Q: The target is the glyceraldehyde dehydrogenase medium chain (cutB) from Sulfolobus acidocaldarius: MYPPEFSYVRAESLQEALKFLEGNDNTRPLAGGQSLIPMLKLRVLSPDYILDINRLNELNYVKTSLNGVSIGALTRYHDILSNDIVKSKVPLMHHATRTIGDMQVRNMGTIGGAISNADPASDMPVVLTALNATIILSSASGSRSVKALDFFKGPFTTDTNKGELVTQIEVPVLDGYKTVYKKVVRRAGDYALASVALAIKLKGNEIEDIKLAYGGVHDKPFRAMEVEKNVIGKKLNDDLVKDIASKVSSQINPPSDHRGSSWYRREVVKVLTMKAFKEVA

The starting binder is a nanobody: QVQLVESGGGVVQPGRSLRLSCAASGFTFSDYYMGWYRQAPGKQRELVAWIYGSSGSTYYADSVKGRFTISRDNSKNTMYLQMNSLKPEDTAVYYCARGDFSLPDYFDYWGQGTQVTVSS

Here is the predicted structure of the unmutated complex.
């Protein structure tokens, strides 16, 4: 007779959860309601334990910090969308959150669950990569910081070590930047065929700084760092935007799947890039 | 028509090596991530490794990391799994699969499988 596929365990505190993860291999944390199915299906694994962390209310918050906004990992998308601090100080995140699913999906999903799942077409990983947010990983022995650029390692793959949980996200406030998030989907609220997150600071019509990231078109959120460097100091105009769109389109590795072909995604990236820059000009 | 044909399975002693091949046809091979799954007797199917298109990004299950190497040759439409330091727990039917992250099961086409048996 075979043993049960898994045991369900609920943690009542962060210390309890981290101690359990330290002591018990093959444990899958449960955060929110929606991410369980994708995480289990992708790995086709039988975890020994499902560790429910939904009661850790100490991880549910949005607050200002010295240089930005601190968001607890169990903060729901619904709460992020309705939060005045996010709306005023991190408009890129606010706008991206509006594109996530319907109301029921937003009520169940958490920012920590979304970035831990790391679906290449997910919205929040793209936003955090554009902002190069700081991700706090906690274990029984302490905590460490990882920048978003270093956290996402590939499809459904992150820099999370054994015994670690994502507990907090720190997002910079980019004063003087214009921001835009755009995506193309098959149906409203779906994951993207392609998406773009743009944050740009202009001095007159000259690009002072730029952050440009794409989703759904690479094995992880794609930050166009070579393009960003090459356009600093240049005047923003239609010819430059066409060059940016063409260069990004050549640097991505979009898949073919039921959502769309690799070729189609390259064309969508060109259009999304031009539309994003038009909105900020 | 999508076709995936595995080869290279067999019976080997612990500590030995095998190389599995998957010949693919009927689609633009370089546009898709590809994967190896395995199913041991009495166990659920598990992901072993996958490899993404032209970038070559890879993933390995913890149970095989450091021992198995996935690779692909897009000019030959072929994916490989080099399996070193084989253990009895690696005994399974190994399946080649084509990836599609838009589907509930994340893979849309499967080969027939090839048996790998590791025993003394």
């Amino acid at each position: 007779m075979y043993p049960p596929e898994f045991s369900y365990v609920r943690a009542e505190s962060l210390q309890e959860a981290l101690k359990f993860l330290e002591g018990n291999d093959n444990t899958r944390p449960l955060a929110g309601g929606q991410s369980l199915i994708p995480m289990l299906k992708l790995r086709v694994l039988s975890p020994d334990y499902i560790l429910d962390i939904n009661r850790l209310n100490e991880l549910n918050y949005v607050k200002t910090s010295l240089n930005g906004v601190s968001i607890g990992a169990l903060t729901r998308y619904h709460d992020i969308l309705s939060n005045d601090i996010v709306k005023s100080k991190v408009p890129l995140m606010h706008h991206a959150t509006r594109t996530i699913g319907d109301m029921q999906v937003r009520n169940m999903g958490t920012i920590g669950g979304a970035i831990s799942n790391a679906d290449p077409a997910s919205d929040m990983p793209v936003v955090l990569t554009a902002l190069n947010a700081t991700i706090i990983l906690s274990s029984a022995s302490g905590s460490r910081s990882v920048k978003a650029l270093d956290f996402f390692k590939g499809p459904f793959t992150t820099d999370t070590n054994k015994g670690e949980l994502v507990t907090q996200i720190e997002v910079p406030v980019l004063d003087g930047y214009k921001t835009v998030y755009k995506k193309v989907v098959r149906r409203a609220g779906d994951y993207a065929l392609a998406s773009v997150a743009l944050a740009i600071k202009l001095k007159g019509n000259e690009i002072e700084d730029i952050k440009l990231a794409y989703g759904g078109v690479h094995d992880k959120p794609f930050r166009a760092m070579e393009v960003e460097k090459n356009v600093i100091g240049k005047k923003l105009n239609d010819d430059l935007v066409k060059d940016i769109a063409s260069k990004v389109s050549s640097q991505i590795n979009p898949p073919s799947d039921h959502r769309g072909s690799s070729w189609y995604r390259r064309e969508v990236v060109k259009v999304l890039t031009m539309k994003a820059f038009k909105e900020v000009a | 028509q999508v076709q995936l044909v595995e080869s290279g399975g067999g019976v080997v002693q612990p500590g030995r090596s095998l190389r599995l091949s998957c010949a693919a046809s009927g689609f633009t091979f370089s546009d898709y991530y590809m994967g190896w799954y395995r199913q041991a007797p009495g166990k659920q199917r598990e992901l072993v490794a996958w490899i993404y298109g032209s970038s070559g990004s890879t993933y390995y299950a913890d149970s095989v990391k450091g021992r198995f190497t996935i690779s692909r040759d897009n000019s030959k439409n072929t994916m490989y799994l080099q399996m070193n330091s084989l253990k009895p727990e690696d005994t399974a039917v190994y399946y080649c699969a084509r990836g599609d992250f838009s589907l509930p099961d994340y893979f849309d086409y499967w080969g027939q499988g090839t048996q790998v048996t590791v025993s003394s």

How does it sit on the target?

A: All structures and binding effects here are computed predictions, not measurements, and numbering runs sequentially along each chain rather than by an antibody scheme.

The nanobody mostly touches target loops. In CDR1, D31 and Y32 meet target S256. In CDR2, W50 rests on target P155, while Y52, S54 and S57 reach the area of target D219 and N253. In CDR3, F101 and Y106 lie against target F156, and D100, L103 and D108 gather around target H258.

Q: The first step is S54→N with F101→W. In what direction, if any, would that move binding?

A: Slightly downward, by prediction, so the start remains the running best. Binder S54 hydrogen-bonds to target N253, which N54 only grazes. Binder F101 lies against target P120, P155 and F156; the larger tryptophan keeps both prolines but trades F156 for P255. Either loss could account for the dip.

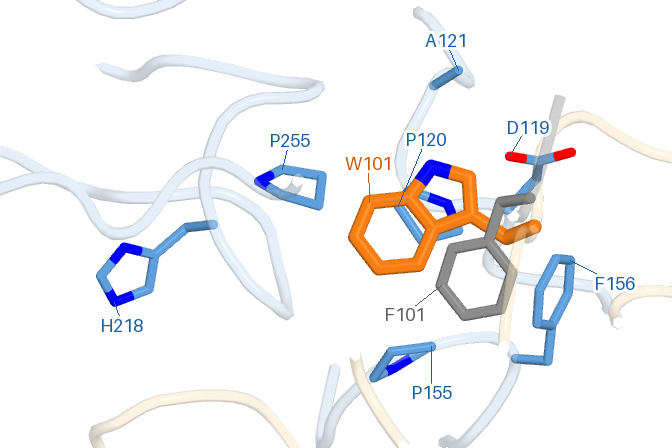
F101→W is shown near target P120, P155, F156 and P255, with the old side chain gray, the new one orange and target residues blue. Only one of the repeated predictions is pictured each time, with dashes for its possible hydrogen bonds; only those that persist from model to model count as bonds in the text.

Q: Does the variant with Y52→I, S54→Q and D100→Q improve binding?

A: No, it is a large predicted regression, and it is dropped. Originally, binder Y52 rests on target D219 and P255, binder Y52 and S54 hydrogen-bond to target N253, and binder D100 hydrogen-bonds to target H258. The variant cannot be placed reliably, so its contacts are unknown. Disturbing several anchors together may be too much, but no single edit can be blamed.

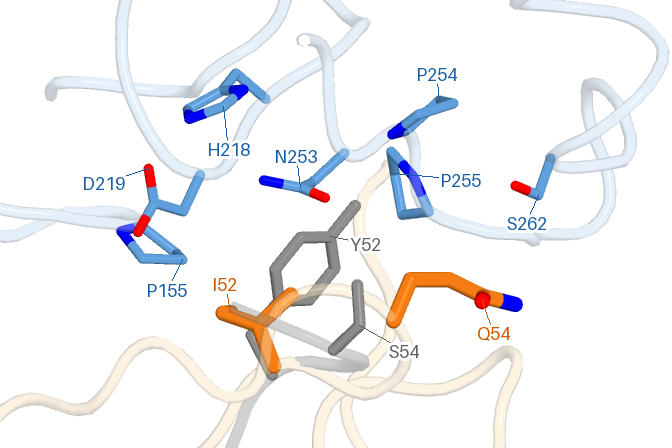
Y52→I and S54→Q are shown with target D219, N253 and P255.

Q: Rate W50→Y, G53→P, S55→G and Y106→W together as positive, negative or null for affinity.

A: Positive, the predictions say, and this becomes the running best. Binder Y50 stays against target P155 and adds a hydrogen bond to its backbone. Binder P53 meets target P255, where glycine had no lasting contact, while G55 gives up serine's faint touch on target D219 and N253. Binder Y106 reached only target F156, whereas W106 also covers K41, V44 and L45, a largely nonpolar surface that plausibly suits a broader ring.

The pose shifts too. Binder Y33 settles on target P155 and P255, Y52 bonds to the backbone of target D219, and F101 leaves target P120. The credit belongs to the edits as a group.

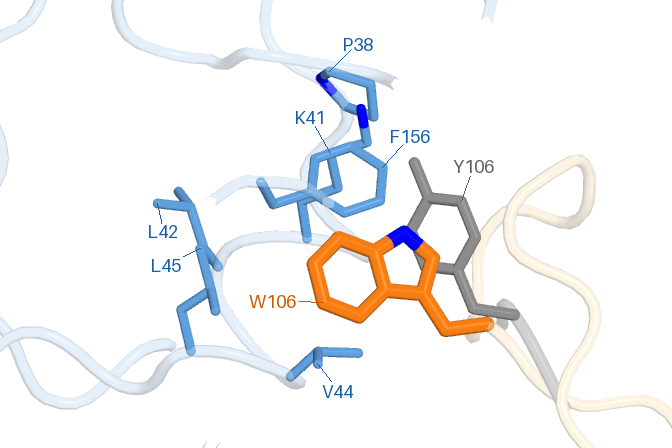
Y106→W is shown with target K41, V44, L45 and F156.

Q: Which way, if any, would Y33→F move binding?

A: It is predicted to stay about level, so Y33 remains. The tyrosine's contacts with target P155 and P255 vanish with phenylalanine. Meanwhile, binder framework residues G42 and Q44 gain hydrogen bonds near the target's N-terminus, which may offset the loss.

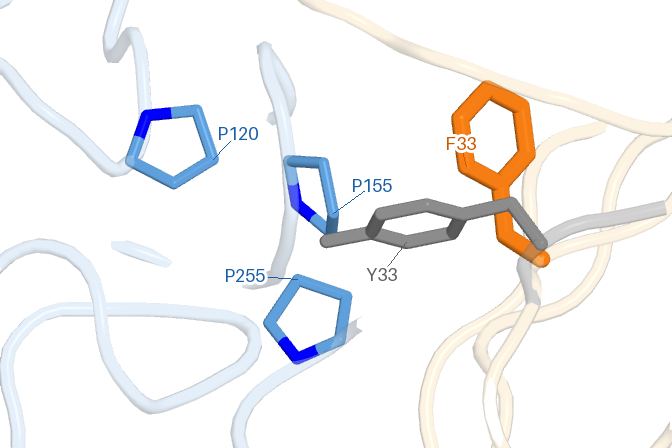
Y33→F is shown with target P120, P155 and P255.

Q: Is S54→K an improvement?

A: Yes, a slight predicted improvement, and it joins the running best. Binder S54 has no stable contact in the shifted pose. K54 sits near target R266, a pairing of positive charges that would not ordinarily help. The benefit may be indirect: binder Y52 gains contact with target P155 and a hydrogen bond to the backbone of target H218, and the backbone of binder P53 bonds to target N253.

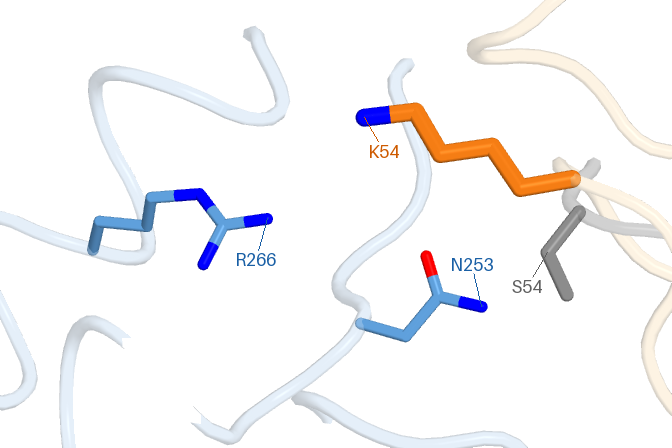
S54→K is shown with target N253 and R266.

Q: How would you rate Y50→W, K54→S and F107→M for affinity?

A: Null, by prediction, and none is kept. Binder W50 still touches target P155 but lacks tyrosine's hydrogen bond. S54 removes the charge near target R266 and just brushes target N253. Binder position 107 has no lasting contact with either side chain. The backbones of binder P53 and S57 also lose their bonds to target N253 and D219, so the contacts do not readily explain the level result.

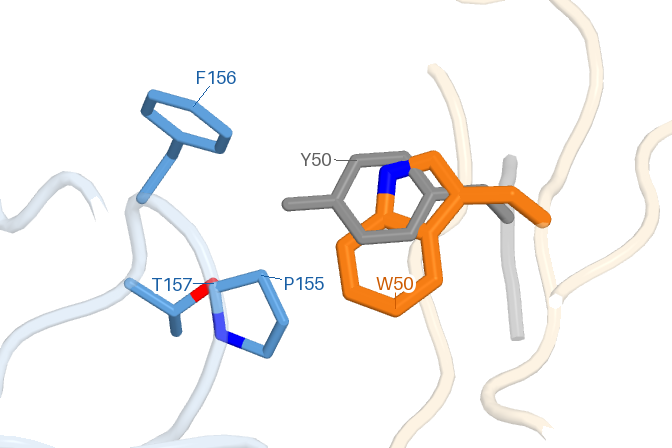
Y50→W is shown with target P155, F156 and T157.

Q: In what direction would Y50→W, K54→R and L103→F move binding?

A: In no clear direction, as modelled, so the running best stands. Binder W50 again lacks the bond to target P155. R54 stays near target R266, as lysine does, but adds hydrogen bonds to target N253, S262 and the P254 backbone. Binder F103 leans on target H258 just as leucine does. The gains and the loss may cancel.

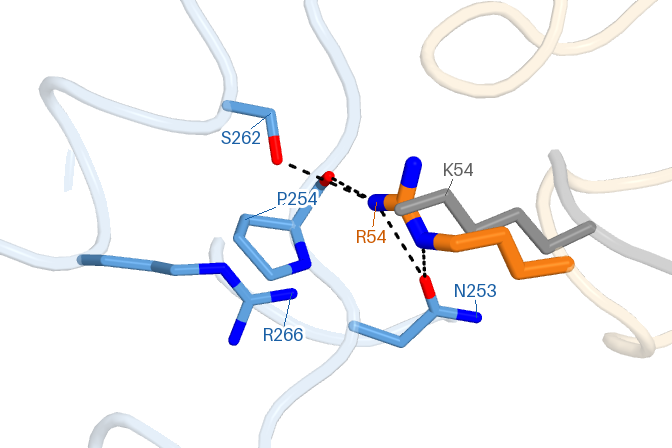
K54→R is shown with target N253, P254, S262 and R266.

Q: Does combining Y50→W, K54→S and S102→N improve binding?

A: No, a regression is predicted, and the edits are dropped. Binder S102 touches target Y191 in the running best; N102 instead hydrogen-bonds to target D257 and R259 and lies against H258 and R259. Binder S54 bonds to target N253, but the bonds from binder Y50 and the P53 and S57 backbones disappear. The same edits at 50 and 54 come out level alongside F107→M, which casts suspicion on N102 despite its new hydrogen bonds.

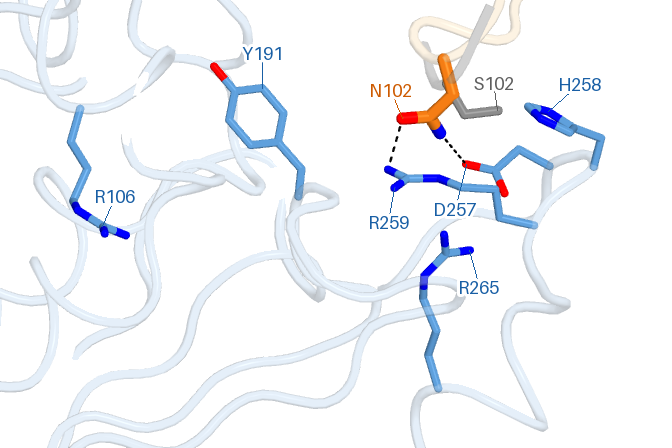
S102→N is shown with target Y191, D257, H258 and R259.

Q: Are D31→E, Y50→W and K54→R together positive, negative or null?

A: Null for expected affinity, so nothing changes. Binder E31 preserves aspartate's hydrogen bonds to target S256 and its contact with S262, suggesting room for a longer acid. Binder R54 adds contact with target N253, while W50 lacks the bond to target P155 and W106 slips off target K41.

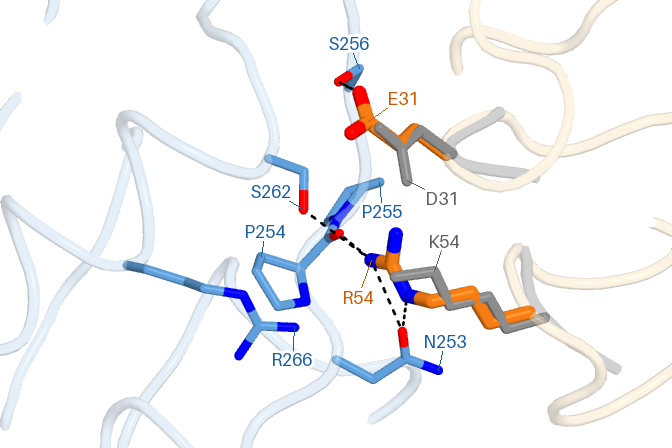
D31→E and K54→R are shown with target N253, S256, S262 and R266.

Q: Which way would K54→R alone move binding?

A: Slightly upward in the predictions, making it the running best. Like lysine, the arginine sits near target R266, and binder D105 loses a salt bridge to target R43, so the contacts do not explain the gain. Both earlier steps with R54 also carry W50, which might mask a small benefit.

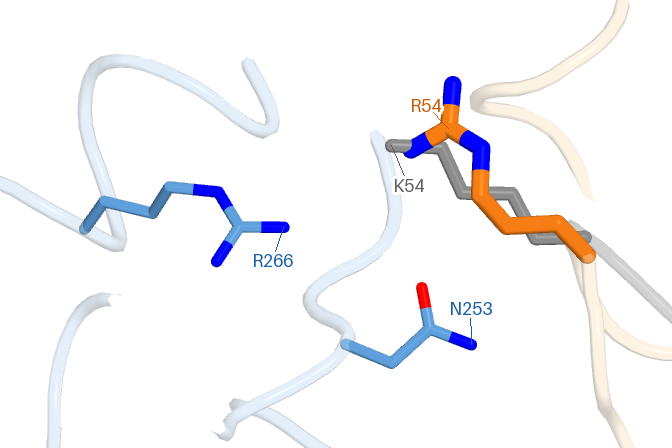
K54→R is shown with target N253 and R266.

Q: Is the variant with Y50→W, R54→S and L103→I an improvement?

A: No, it is a computed regression and is set aside. Binder I103 keeps leucine's contact with target H258, and S54 bonds to target N253. However, W50 lacks the bond to target P155, binder Y52 loses its hold on target P155 and H218, and binder D31 leaves target S262. A looser CDR2 is a plausible cause.

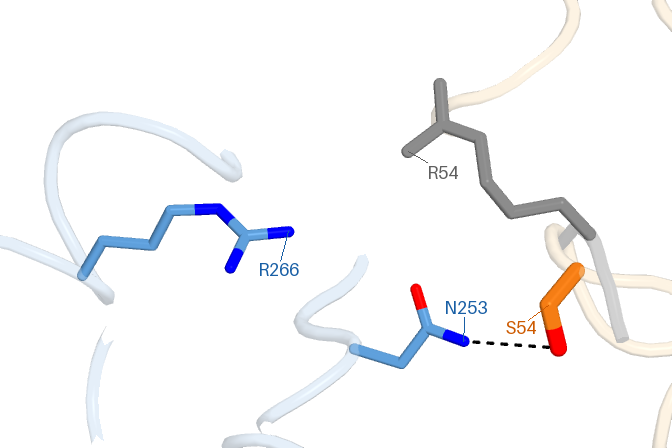
R54→S is shown with target N253 and R266.

Q: Rate Y33→W, Y50→W and R54→S for affinity.

A: Negative, as modelled, and the running best stays. Binder W33 loses tyrosine's contacts with target P155 and P255, W50 lacks the bond to target P155, and S54 scarcely reaches target N253. The backbone bonds from binder P53 and S57 go, as does binder P104's contact with target L40. Since F33 loses the same proline contacts without a clear penalty, that loss alone is an incomplete explanation.

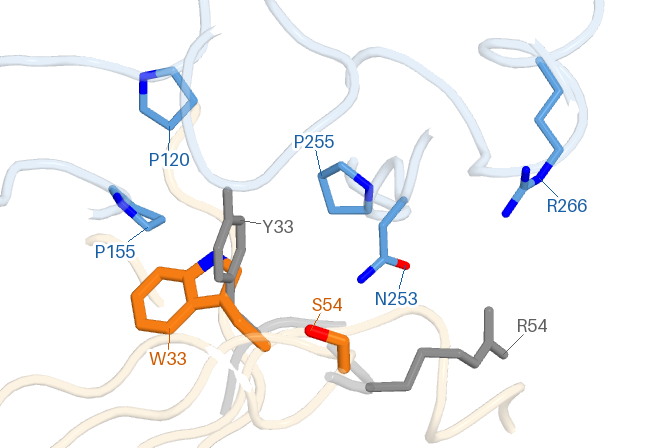
R54→S and Y33→W are shown with target P155, N253, P255 and R266.

Q: With R54 in place, which way would Y33→F move binding?

A: Predicted binding again stays put, and Y33 is retained. Binder F33 lets go of target P155 and P255, and binder L47 leaves target V44. New contacts from binder D31 to target S256 and binder D105 to target M1 may compensate.

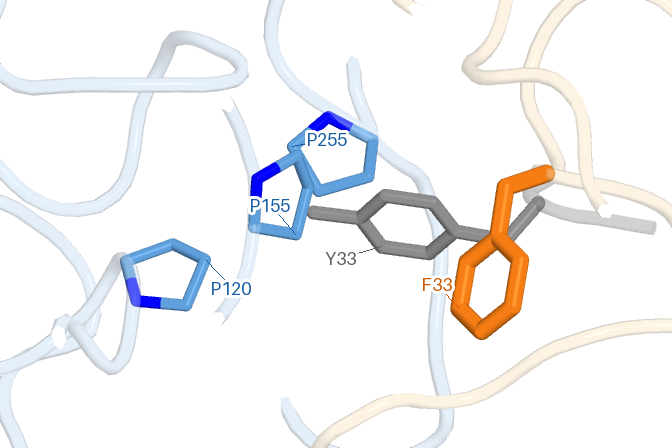
Y33→F is shown beside target P120, P155 and P255.

Q: Do Y50→W, R54→S and L103→F improve binding?

A: No, they give a predicted regression and are not kept. Binder F103 still meets target H258. W50 lacks the bond to target P155, S54 only skims target N253, and the binder's P53 and S57 backbone bonds are lost, although S57 gains a bond to the backbone of target K153. W50 and F103 come out level earlier with R54, so losing arginine probably contributes.

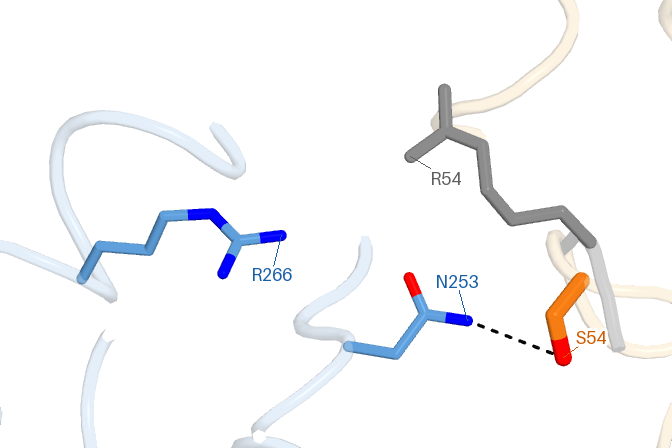
R54→S is shown beside target N253 and R266.

Q: Which design is best overall?

A: The one carrying W50→Y, G53→P, S54→R, S55→G and Y106→W. It is predicted to bind far better than the start, with moderate confidence in its interface.

Its sequence is: QVQLVESGGGVVQPGRSLRLSCAASGFTFSDYYMGWYRQAPGKQRELVAYIYPRGGSTYYADSVKGRFTISRDNSKNTMYLQMNSLKPEDTAVYYCARGDFSLPDWFDYWGQGTQVTVSS

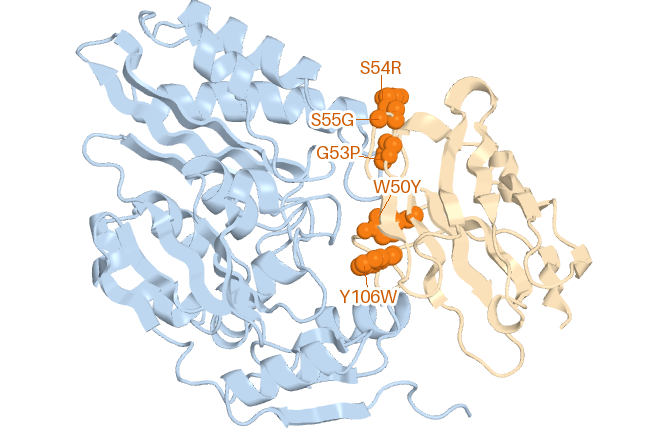
The whole final complex is shown with the target pale blue, the binder pale orange and the side chains that differ from the start as orange spheres.

Q: What does this target want from a binder?

A: The predictions favor rings on its nonpolar surfaces: binder Y50 and F101 on target P155, binder P53 on target P255, and binder W106 across target K41, V44, L45 and F156. Y50, P53, G55 and W106 are supported as a set. Hydrogen bonds surround that packing, from binder D31 to target S256, binder Y52 and S57 to target D219, and binder D100 and S102 to target H258. At binder position 54, a long, positively charged side chain is slightly favored, arginine most, despite nearby target R266.

On the binder, E31, F33 and F103 appear tolerated without clear benefit. The predictions argue most strongly against replacing Y52, S54 and D100 together. They also disfavor most later variants pairing W50 with S54, including those carrying N102, I103 or W33, though none of those three edits is tested alone.